# Mutating a minibinder against a Bacteroidales fumarylacetoacetase-like protein

The target is a fumarylacetoacetase-like C-terminal domain-containing protein from Bacteroidales.

Target sequence: MKILSFDRKPGSAVDTPIGVEMLPDSSIIKDGKPFFVPSFSNEWSYRLGLALRNGRLGKNVGERFASRYIDAMALCVITRPDDAVAAHEGLQHALLNCHEGAIILGEWMPLTDSAAPLTATIGDFTADLSGEIEKGMALFSMASRAGVMKIGDIIVACNECFAMNLPVDTLVEGTLNQSPALHFRIK

Starting minibinder sequence: GYTREEIIEALVAVPSFEAFNRLARRFYREALEENGLTGAEDRALMALLNRALREWRAEQERKQ

This is the structural model for those sequences.
């Protein structure tokens, strides 16, 4: 299993140049487990993201068919070591984002109707994710042209920073459309 | 929008880390809404906000 994490903000177009990172499955921790902040960085950002799960083996999947492949969504938190990323923009950049907890993955939920609003919260932070499922399907289609999308592969369609340098023992709790979706504690 | 100096001055003046984080998120959201953020712009803004945090922490230590 692999994760393709697209560095675009909610609401942005998918037809512009977009940074993407391929992360190993070892970068995922399931929510409920503590996030032990890695010691190699002192400046961490916490970013709200939308994860989409591939349910079918796919190659060269046309965008209009992507909905036959993506079978679930989850709220996630992307953790990014901002100081280390800034210092190592060259060959080492990809290695700095494969730490355990780079993706803190919430509960898998059924996809909402594409016409329905999708709102995420983390604490007092609110993000409008309406339309991001369809944009993630477009990103899935594009990714399937470059390589095989296996069952269980994940697209993180967007991200937006909601906090920086959260203190030890902070409880992070998130919702999708007011339903509990994610929780974890900083350690 | 705000200048870099204005952002730092506003953030350093807040009374708590929770207030810092809320105001920093507001500056981030406003930048995103105004023009969007490329990867490079996001990194530059995060560097500015982290600088403001370091200055805020130093100011809190002086007040002890």
């Amino acid at each position: 299993m692999k994760i393709l994490s697209f560095d675009r903000k909610p609401g942005s177009a998918v037809d512009t140049p977009i940074g993407v990172e391929m992360l190993p499955d070892s970068s995922i921790i399931k929510d409920g487990k503590p996030f032990f902040v890695p010691s190699f960085s002192n400046e961490w950002s916490y970013r709200l993201g939308l994860a989409l799960r591939n349910g079918r083996l796919g190659k060269n999947v046309g965008e209009r068919f992507a909905s036959r492949y993506i079978d679930a969504m989850a709220l996630c938190v992307i953790t990014r070591p901002d100081d280390a990323v800034a210092a190592h923009e060259g060959l080492q950049h990809a290695l700095l984002n494969c730490h355990e907890g780079a993706i803190i993955l919430g509960e898998w939920m059924p996809l909402t109707d594409s016409a329905a609003p999708l709102t995420a919260t983390i604490g007092d932070f609110t993000a409008d994710l309406s339309g991001e499922i369809e944009k993630g399907m477009a990103l899935f289609s594009m990714a399937s042209r470059a390589g095989v999308m296996k069952i269980g592969d994940i697209i993180v369609a967007c991200n937006e920073c909601f906090a920086m340098n959260l203190p030890v023992d902070t409880l992070v709790e998130g919702t999708l459309n007011q339903s509990p979706a994610l929780h974890f504690r900083i350690k | 929008g705000y200048t870099r100096e204005e952002i730092i001055e506003a953030l350093v003046a807040v009374p708590s880390f929770e207030a810092f984080n809320r105001l920093a998120r507001r500056f981030y959201r406003e930048a995103l809404e105004e023009n969007g953020l490329t990867g490079a712009e996001d990194r530059a803004l995060m560097a500015l906000l982290n600088r403001a945090l370091r200055e805020w922490r130093a100011e809190q230590e002086r007040k002890q």

All structures and binding effects described here are computed predictions, not measurements.

1. Would p.Leu53Lys be a step backward for this binder? Yes, predicted binding is worse than for the starting design. Leu53, in the binder's third helix, rests against target Asn165, and with lysine there the binder cannot be placed reliably. A charged side chain may suit this spot less well than a nonpolar one. The starting design remains the running best.

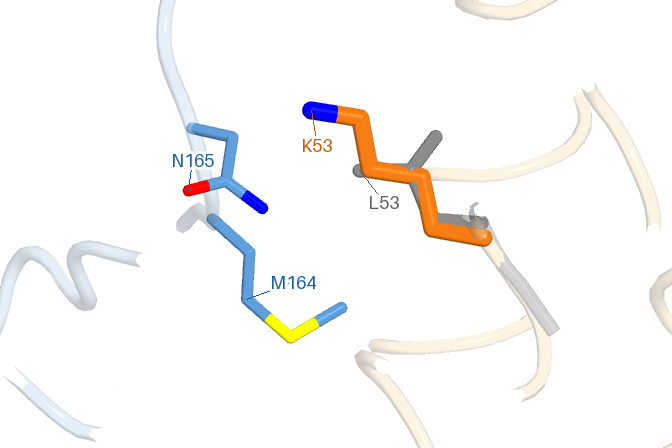
The p.Leu53Lys site, with the old side chain in gray, the new one in orange, and target Met164 and Asn165 in blue. The close-ups each come from a single predicted structure, whose polar contacts are dashed; some don't hold up in repeat predictions, and the text doesn't count them.

2. What verdict describes the binding consequence of p.Ala24Met/p.Leu49Pro? Decline, and the predicted drop is large. Binder Ala24 in helix 2 grazes target Met164, while Leu49 in helix 3 packs against it. The mutant has no dependable bound arrangement. Proline probably disrupts helix 3, though the larger side chain at position 24 could also cause crowding.

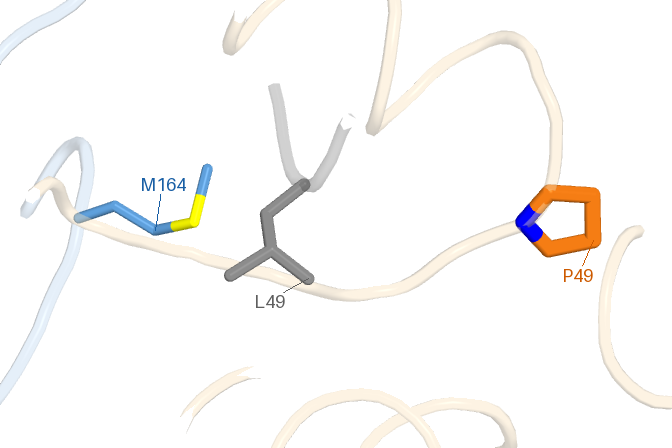
The p.Leu49Pro mutation beside target Met164, overlaid on the earlier design's pose.

3. How does p.Glu18Ala/p.Asn50His alter the way the binder recognises the target? Predicted recognition improves greatly. In helix 3, Asn50 lies against target Glu43 and Met164 and hydrogen-bonds to Asn165. His50 keeps that packing, extends it to target Trp44 and Asp82, and hydrogen-bonds to Asp82 instead. Binder Phe20 and Tyr28 also gain contact with target Met164 and Glu160, respectively. Position 18 makes no lasting contact in either form, so histidine is the likelier contributor, although it is not tested alone. Both mutations enter the running best.

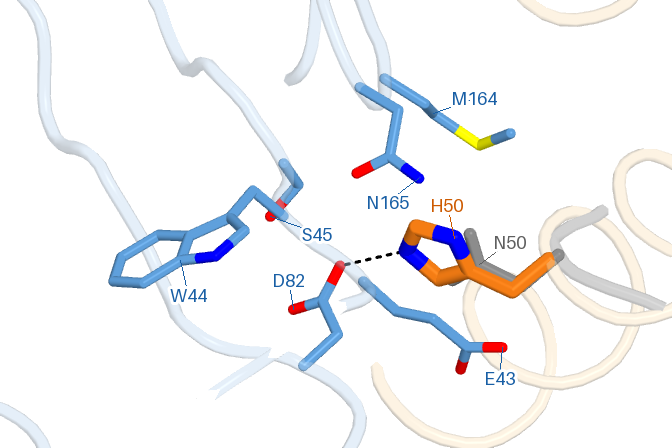
The p.Asn50His site among target Glu43, Trp44, Asp82, Met164 and Asn165.

4. Would p.Asn21Val/p.Thr38Met set the binder back? Yes, modelled binding worsens sharply, and no convincing complex emerges. Asn21 in helix 2 touches target Ala163 and hydrogen-bonds to the backbone of Met164, whereas the binder's loop residue Thr38 has no steady partner. Valine's side chain cannot make that bond and is less comfortable in a helix than many others, which may explain the loss.

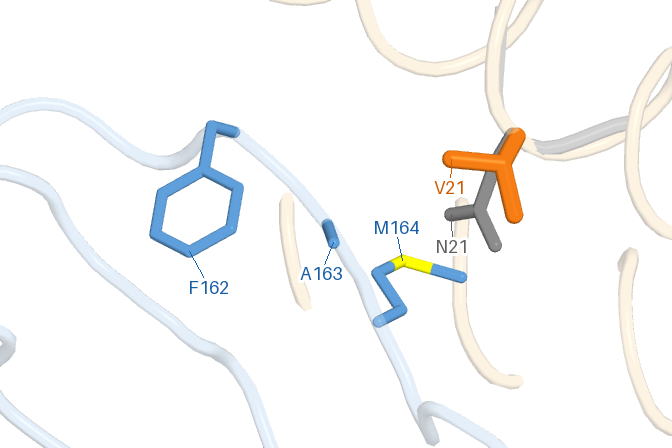
The p.Asn21Val mutation near target Phe162, Ala163 and Met164, overlaid on the earlier pose.

5. What does p.Asn21Gln mean for binding? Improvement, according to the prediction. Glutamine preserves the hydrogen bond to the target's Met164 backbone and the contact with Ala163, and adds packing against Met164, although binder Phe20 loses its own packing there. The longer amide side chain seems to fit more closely. This mutant becomes the running best.

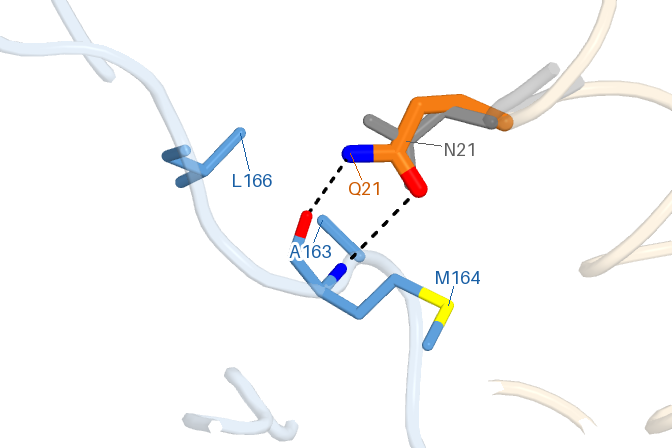
The p.Asn21Gln site with target Ala163, Met164 and Leu166.

6. How does p.His50Phe affect recognition of the target? Predicted recognition is essentially unchanged. Phenylalanine keeps histidine's packing against target Glu43, Trp44, Asp82 and Met164 and adds Ser45, but gives up the hydrogen bond to Asp82. Binder Asp42 meanwhile gains a salt bridge to target Arg80. Either a flat ring matters more than the hydrogen bond, or the gains offset its loss. The running best keeps His50.

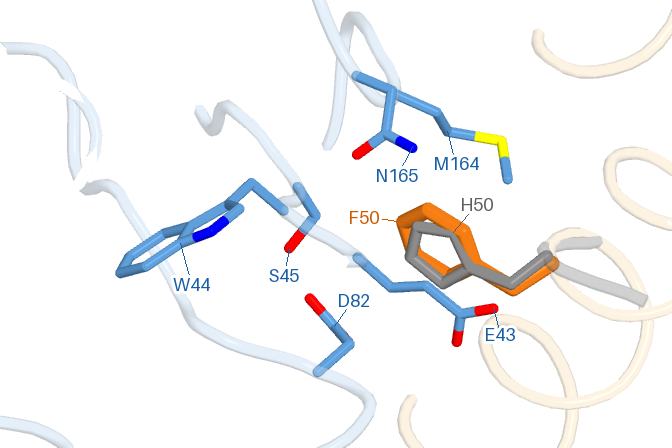
The p.His50Phe site among target Glu43, Trp44, Ser45, Asp82 and Met164.

7. Would p.Phe17Tyr/p.Arg29Lys be a step backward? Yes, binding is expected to worsen. Both positions lie in helix 2. Tyr17 retains contact with target Pro167 and adds hydrogen bonds to the backbone of Met164 and Asn165. Lys29 keeps the salt bridge to target Glu160 but loses arginine's packing on Phe125 and its bond to the Thr126 backbone. Binder Gln21 also stops packing against target Met164. The losses appear to outweigh the new bonds.

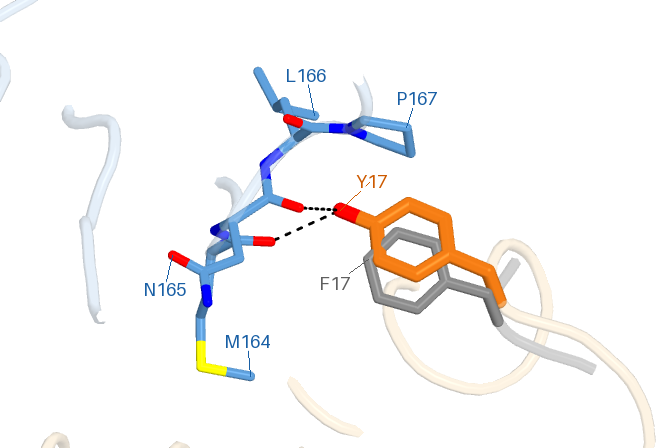
The p.Phe17Tyr site with target Met164, Asn165, Leu166 and Pro167.

8. Which word sums up the effect of p.His50Pro on binding? Decline, predicted to be steep. Histidine's ring sits among target Glu43, Trp44, Asp82 and Met164, while the proline mutant finds no trustworthy placement. Proline offers neither the flat surface of histidine and phenylalanine nor the hydrogen bonding of asparagine, and it probably distorts helix 3 too.

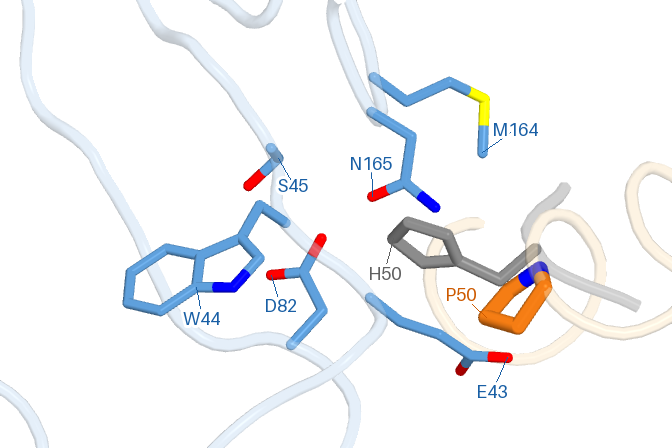
The p.His50Pro mutation near target Glu43, Trp44, Asp82 and Met164, overlaid on the earlier pose.

9. How does p.Phe20Ala change the way the binder recognises its target? Computed recognition becomes much worse. Phe20 in helix 2 only brushes target Met164 in the running best, and alanine makes no stable contact. The effect spreads, however: binder Phe17 loses target Pro167, and Gln21 loses its packing on Ala163 and Met164. The ring may therefore hold its neighbours in position, a role its direct contacts would not reveal.

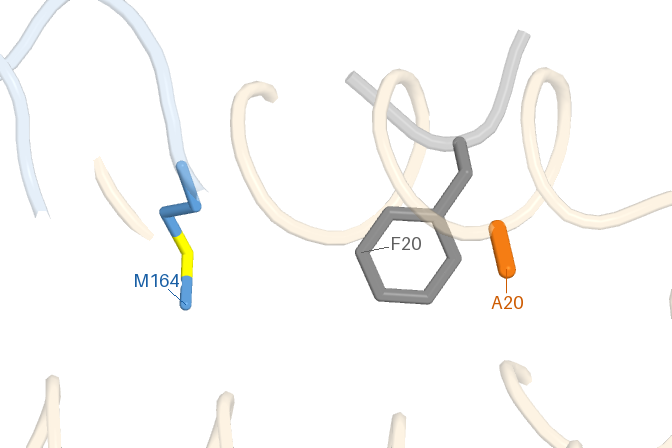
The p.Phe20Ala site beside target Met164.

10. Would p.Phe20Met/p.Arg43Met cost the binder ground? Yes, predicted binding falls a long way. The mutations replace Phe20, lightly touching target Met164, and Arg43 in helix 3, which leans on target Val85. How the mutant docks is uncertain. Flexible methionine may be a poor substitute for the supporting ring at position 20, but the two effects cannot be separated.

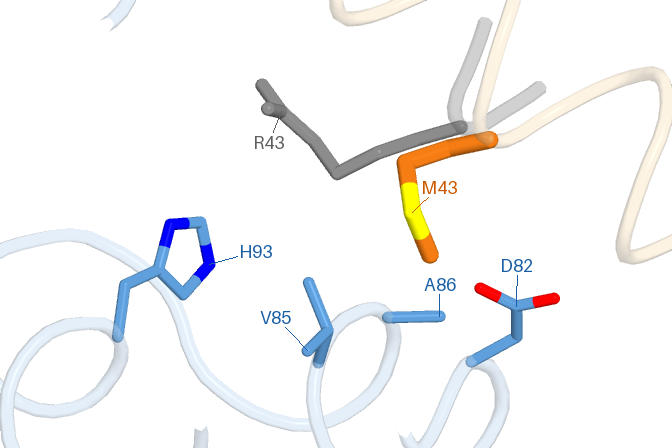
The p.Arg43Met mutation near target Asp82, Val85, Ala86 and His93, overlaid on the earlier pose.

11. What is the verdict on p.Arg29Lys/p.Asp42Asn? Decline, by a wide predicted margin. Arg29 engages target Phe125, Thr126 and Glu160, but Lys29 scarcely reaches Glu160. In helix 3, Asp42 forms salt bridges with target Lys9 and Arg47, whereas neutral Asn42 only skims Asp7 and Arg47. Packing on target Met164 also shifts from binder Gln21 to Phe20. Weakened charge pairing on both helices is a plausible cause.

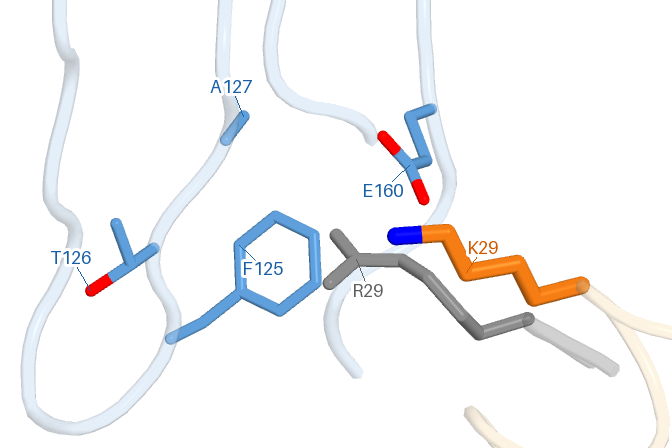
The p.Arg29Lys site with target Phe125, Thr126, Ala127 and Glu160.

12. How does p.Ala24Val/p.Arg29Lys alter recognition? Modelled recognition worsens greatly. Val24 turns alanine's glancing contact with target Met164 into proper packing, but binder Gln21 loses its packing there. Lys29 pairs with target Glu160 while missing Phe125 and Thr126. Every mutant so far carrying this lysine fares worse, suggesting that positive charge alone cannot replace arginine, though each also carries a second mutation.

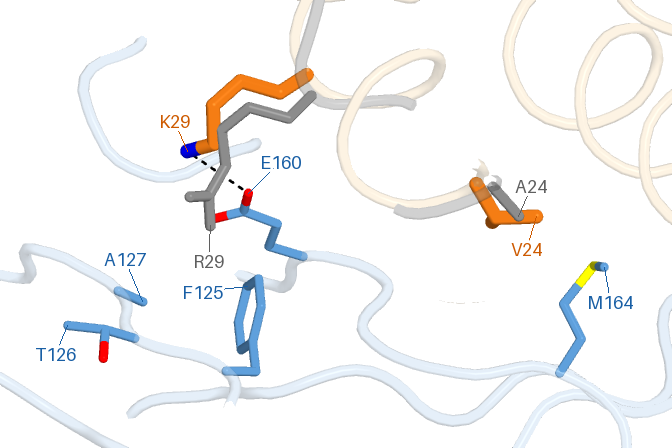
The p.Ala24Val/p.Arg29Lys sites with target Phe125, Thr126, Glu160 and Met164.

13. Would p.Met46Phe/p.His50Lys be a backward step? Yes, binding is predicted to be far weaker, with no well-defined complex. Met46 in helix 3 nestles against target Asp82, Cys161 and Met164, and His50, one turn along, also touches Asp82 and Met164. A rigid ring may not fit where methionine bends, and lysine lacks histidine's flat face, even though its charge should suit target Glu43 and Asp82. Either mutation could be responsible.

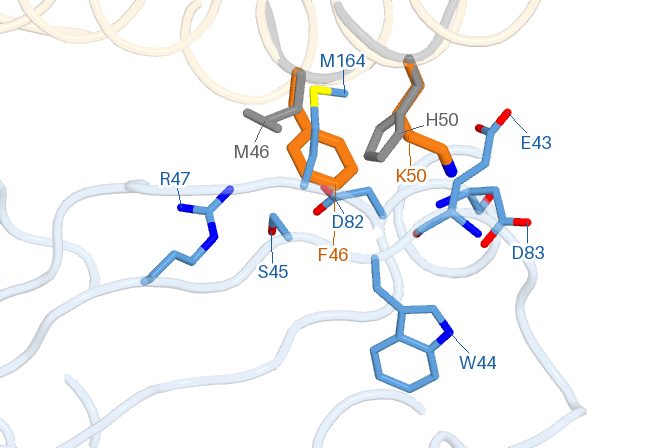
The p.Met46Phe/p.His50Lys mutations near target Glu43, Trp44, Arg47, Asp82 and Met164, overlaid on the earlier pose.

14. What does p.Arg25Ile/p.Arg43Tyr do to recognition of the target? Predicted recognition improves. In helix 2, Ile25 gives up arginine's salt bridge to target Asp124 and hydrogen bond to the Phe162 backbone, but still packs against Phe125 and Phe162 and adds Ala163. Position 43 trades target Val85 for Arg80 and Asp82, and binder Asp42 gains a salt bridge to Arg80. Isoleucine plausibly suits its nonpolar patch, and removing Arg43 may ease repulsion near target Arg80, but neither is tested alone. Both join the running best.

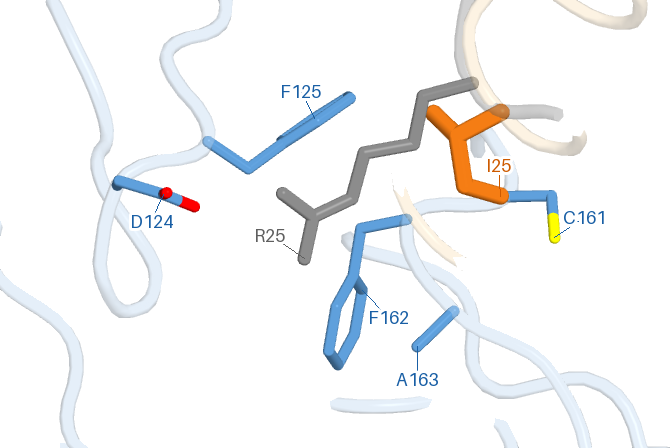
The p.Arg25Ile site with target Asp124, Phe125, Phe162 and Ala163.

15. Would p.Arg29Tyr move this binder backward? Yes, computed binding deteriorates severely. Tyrosine makes only faint contact with target Phe125 and Glu160, losing arginine's salt bridge and its bond to the Thr126 backbone. Binder Tyr28 also loses a hydrogen bond to target Arg47, and Met46 loses its packing on Met164. The site seems to need arginine's combination of reach, charge and hydrogen bonding.

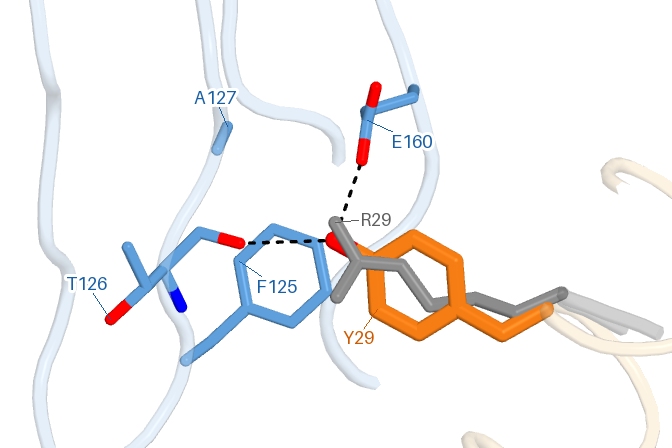
The p.Arg29Tyr site with target Phe125, Thr126, Ala127 and Glu160.

16. Would the binder lose ground with p.Tyr28Ala/p.Tyr43Trp? Yes, expected binding is far worse, and the mutant's position on the target is unresolved. Tyr28 in helix 2 hydrogen-bonds to target Arg47 and lies against Cys161, while Tyr43 rests on Arg80 and Asp82. Alanine probably leaves a gap, and tryptophan may be too bulky, but their shares of the loss are unknown.

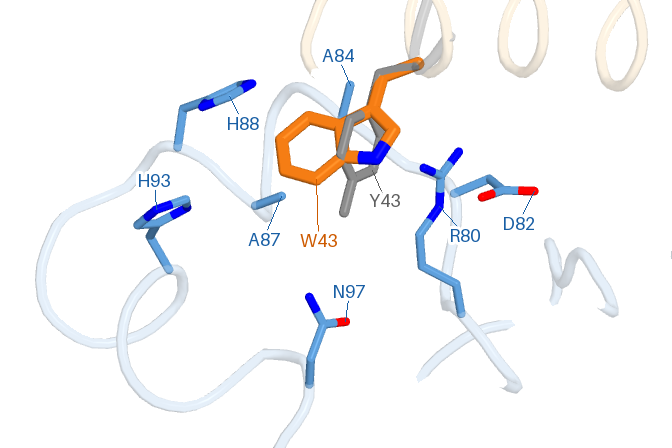
The p.Tyr43Trp mutation near target Arg80, Asp82, His88 and His93, overlaid on the earlier pose.

17. What verdict captures the binding effect of p.Ile25Glu/p.Leu32Glu? Decline, and a large one in the prediction. Ile25 covers target Phe125, Phe162 and Ala163, and Leu32, further along helix 2, lies against Lys9 and Glu160. The mutant has no credible docked form. Glu25 would put a charge on a nonpolar patch, while Glu32 could be repelled by target Glu160 despite the nearby lysine.

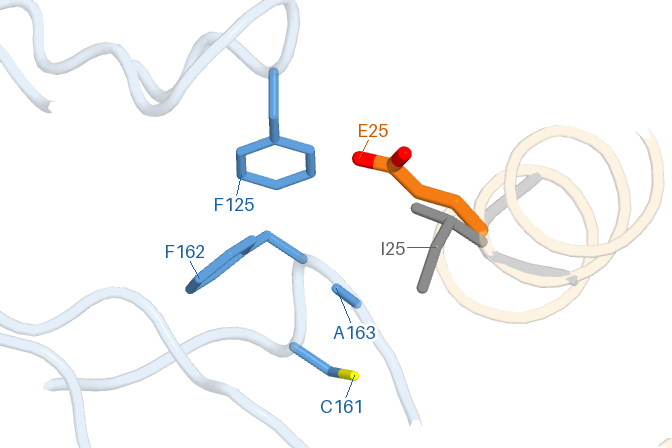
The p.Ile25Glu mutation near target Phe125, Cys161, Phe162 and Ala163, overlaid on the earlier pose.

18. How does p.Ile25Thr/p.Leu37Asn alter the binder's recognition of the target? Predicted recognition is much poorer, with no reliable binding mode. Threonine offers target Phe125 and Phe162 less nonpolar surface than either isoleucine or the long stem of arginine, which may account for the result. Binder Leu37, in a loop, hardly meets target Lys9, though replacing it could affect the binder's own fold. The running best stays as it is.

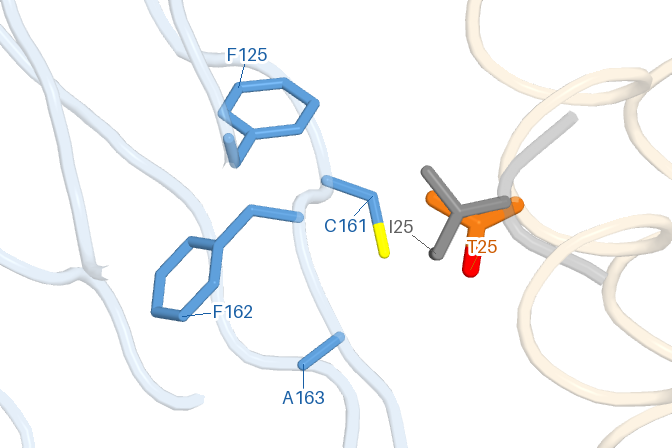
The p.Ile25Thr mutation near target Phe125, Cys161, Phe162 and Ala163, overlaid on the earlier pose.

The overall best design is mutant 14, which carries p.Glu18Ala/p.Asn21Gln/p.Arg25Ile/p.Arg43Tyr/p.Asn50His. It is predicted to bind far better than the starting design, and its interface is modelled with confidence.

Final sequence: GYTREEIIEALVAVPSFAAFQRLAIRFYREALEENGLTGAEDYALMALLHRALREWRAEQERKQ

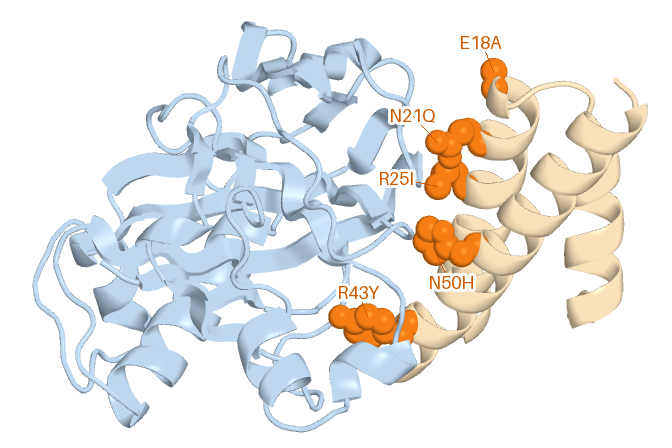
The final complex, with the target in pale blue, the binder in pale orange, and side chains that differ from the start as orange spheres.

So what does this target want from a binder? The predictions favor two helices that cover the target strand from Glu160 to Met164, with binder Phe20, Gln21, Met46, Leu49, His50 and Leu53 gathered around Met164. Single mutations give the clearest guidance. Position 20 prefers its large ring to alanine, position 21 does best with glutamine reaching the target backbone, and position 50 accepts either histidine or phenylalanine. Position 29 prefers arginine, which engages target Phe125, Thr126 and Glu160 together.

Paired mutations suggest the rest: nonpolar isoleucine at 25 against target Phe125 and Phe162, tyrosines at 28 and 43, flexible methionine at 46, and an acidic side chain at 42 facing target Lys9, Arg47 and Arg80. The predictions disfavor proline in helix 3 and lysine at 53. With less certainty, they also argue against lysine at 29, small polar or acidic residues at 25, and losing the amide at 21.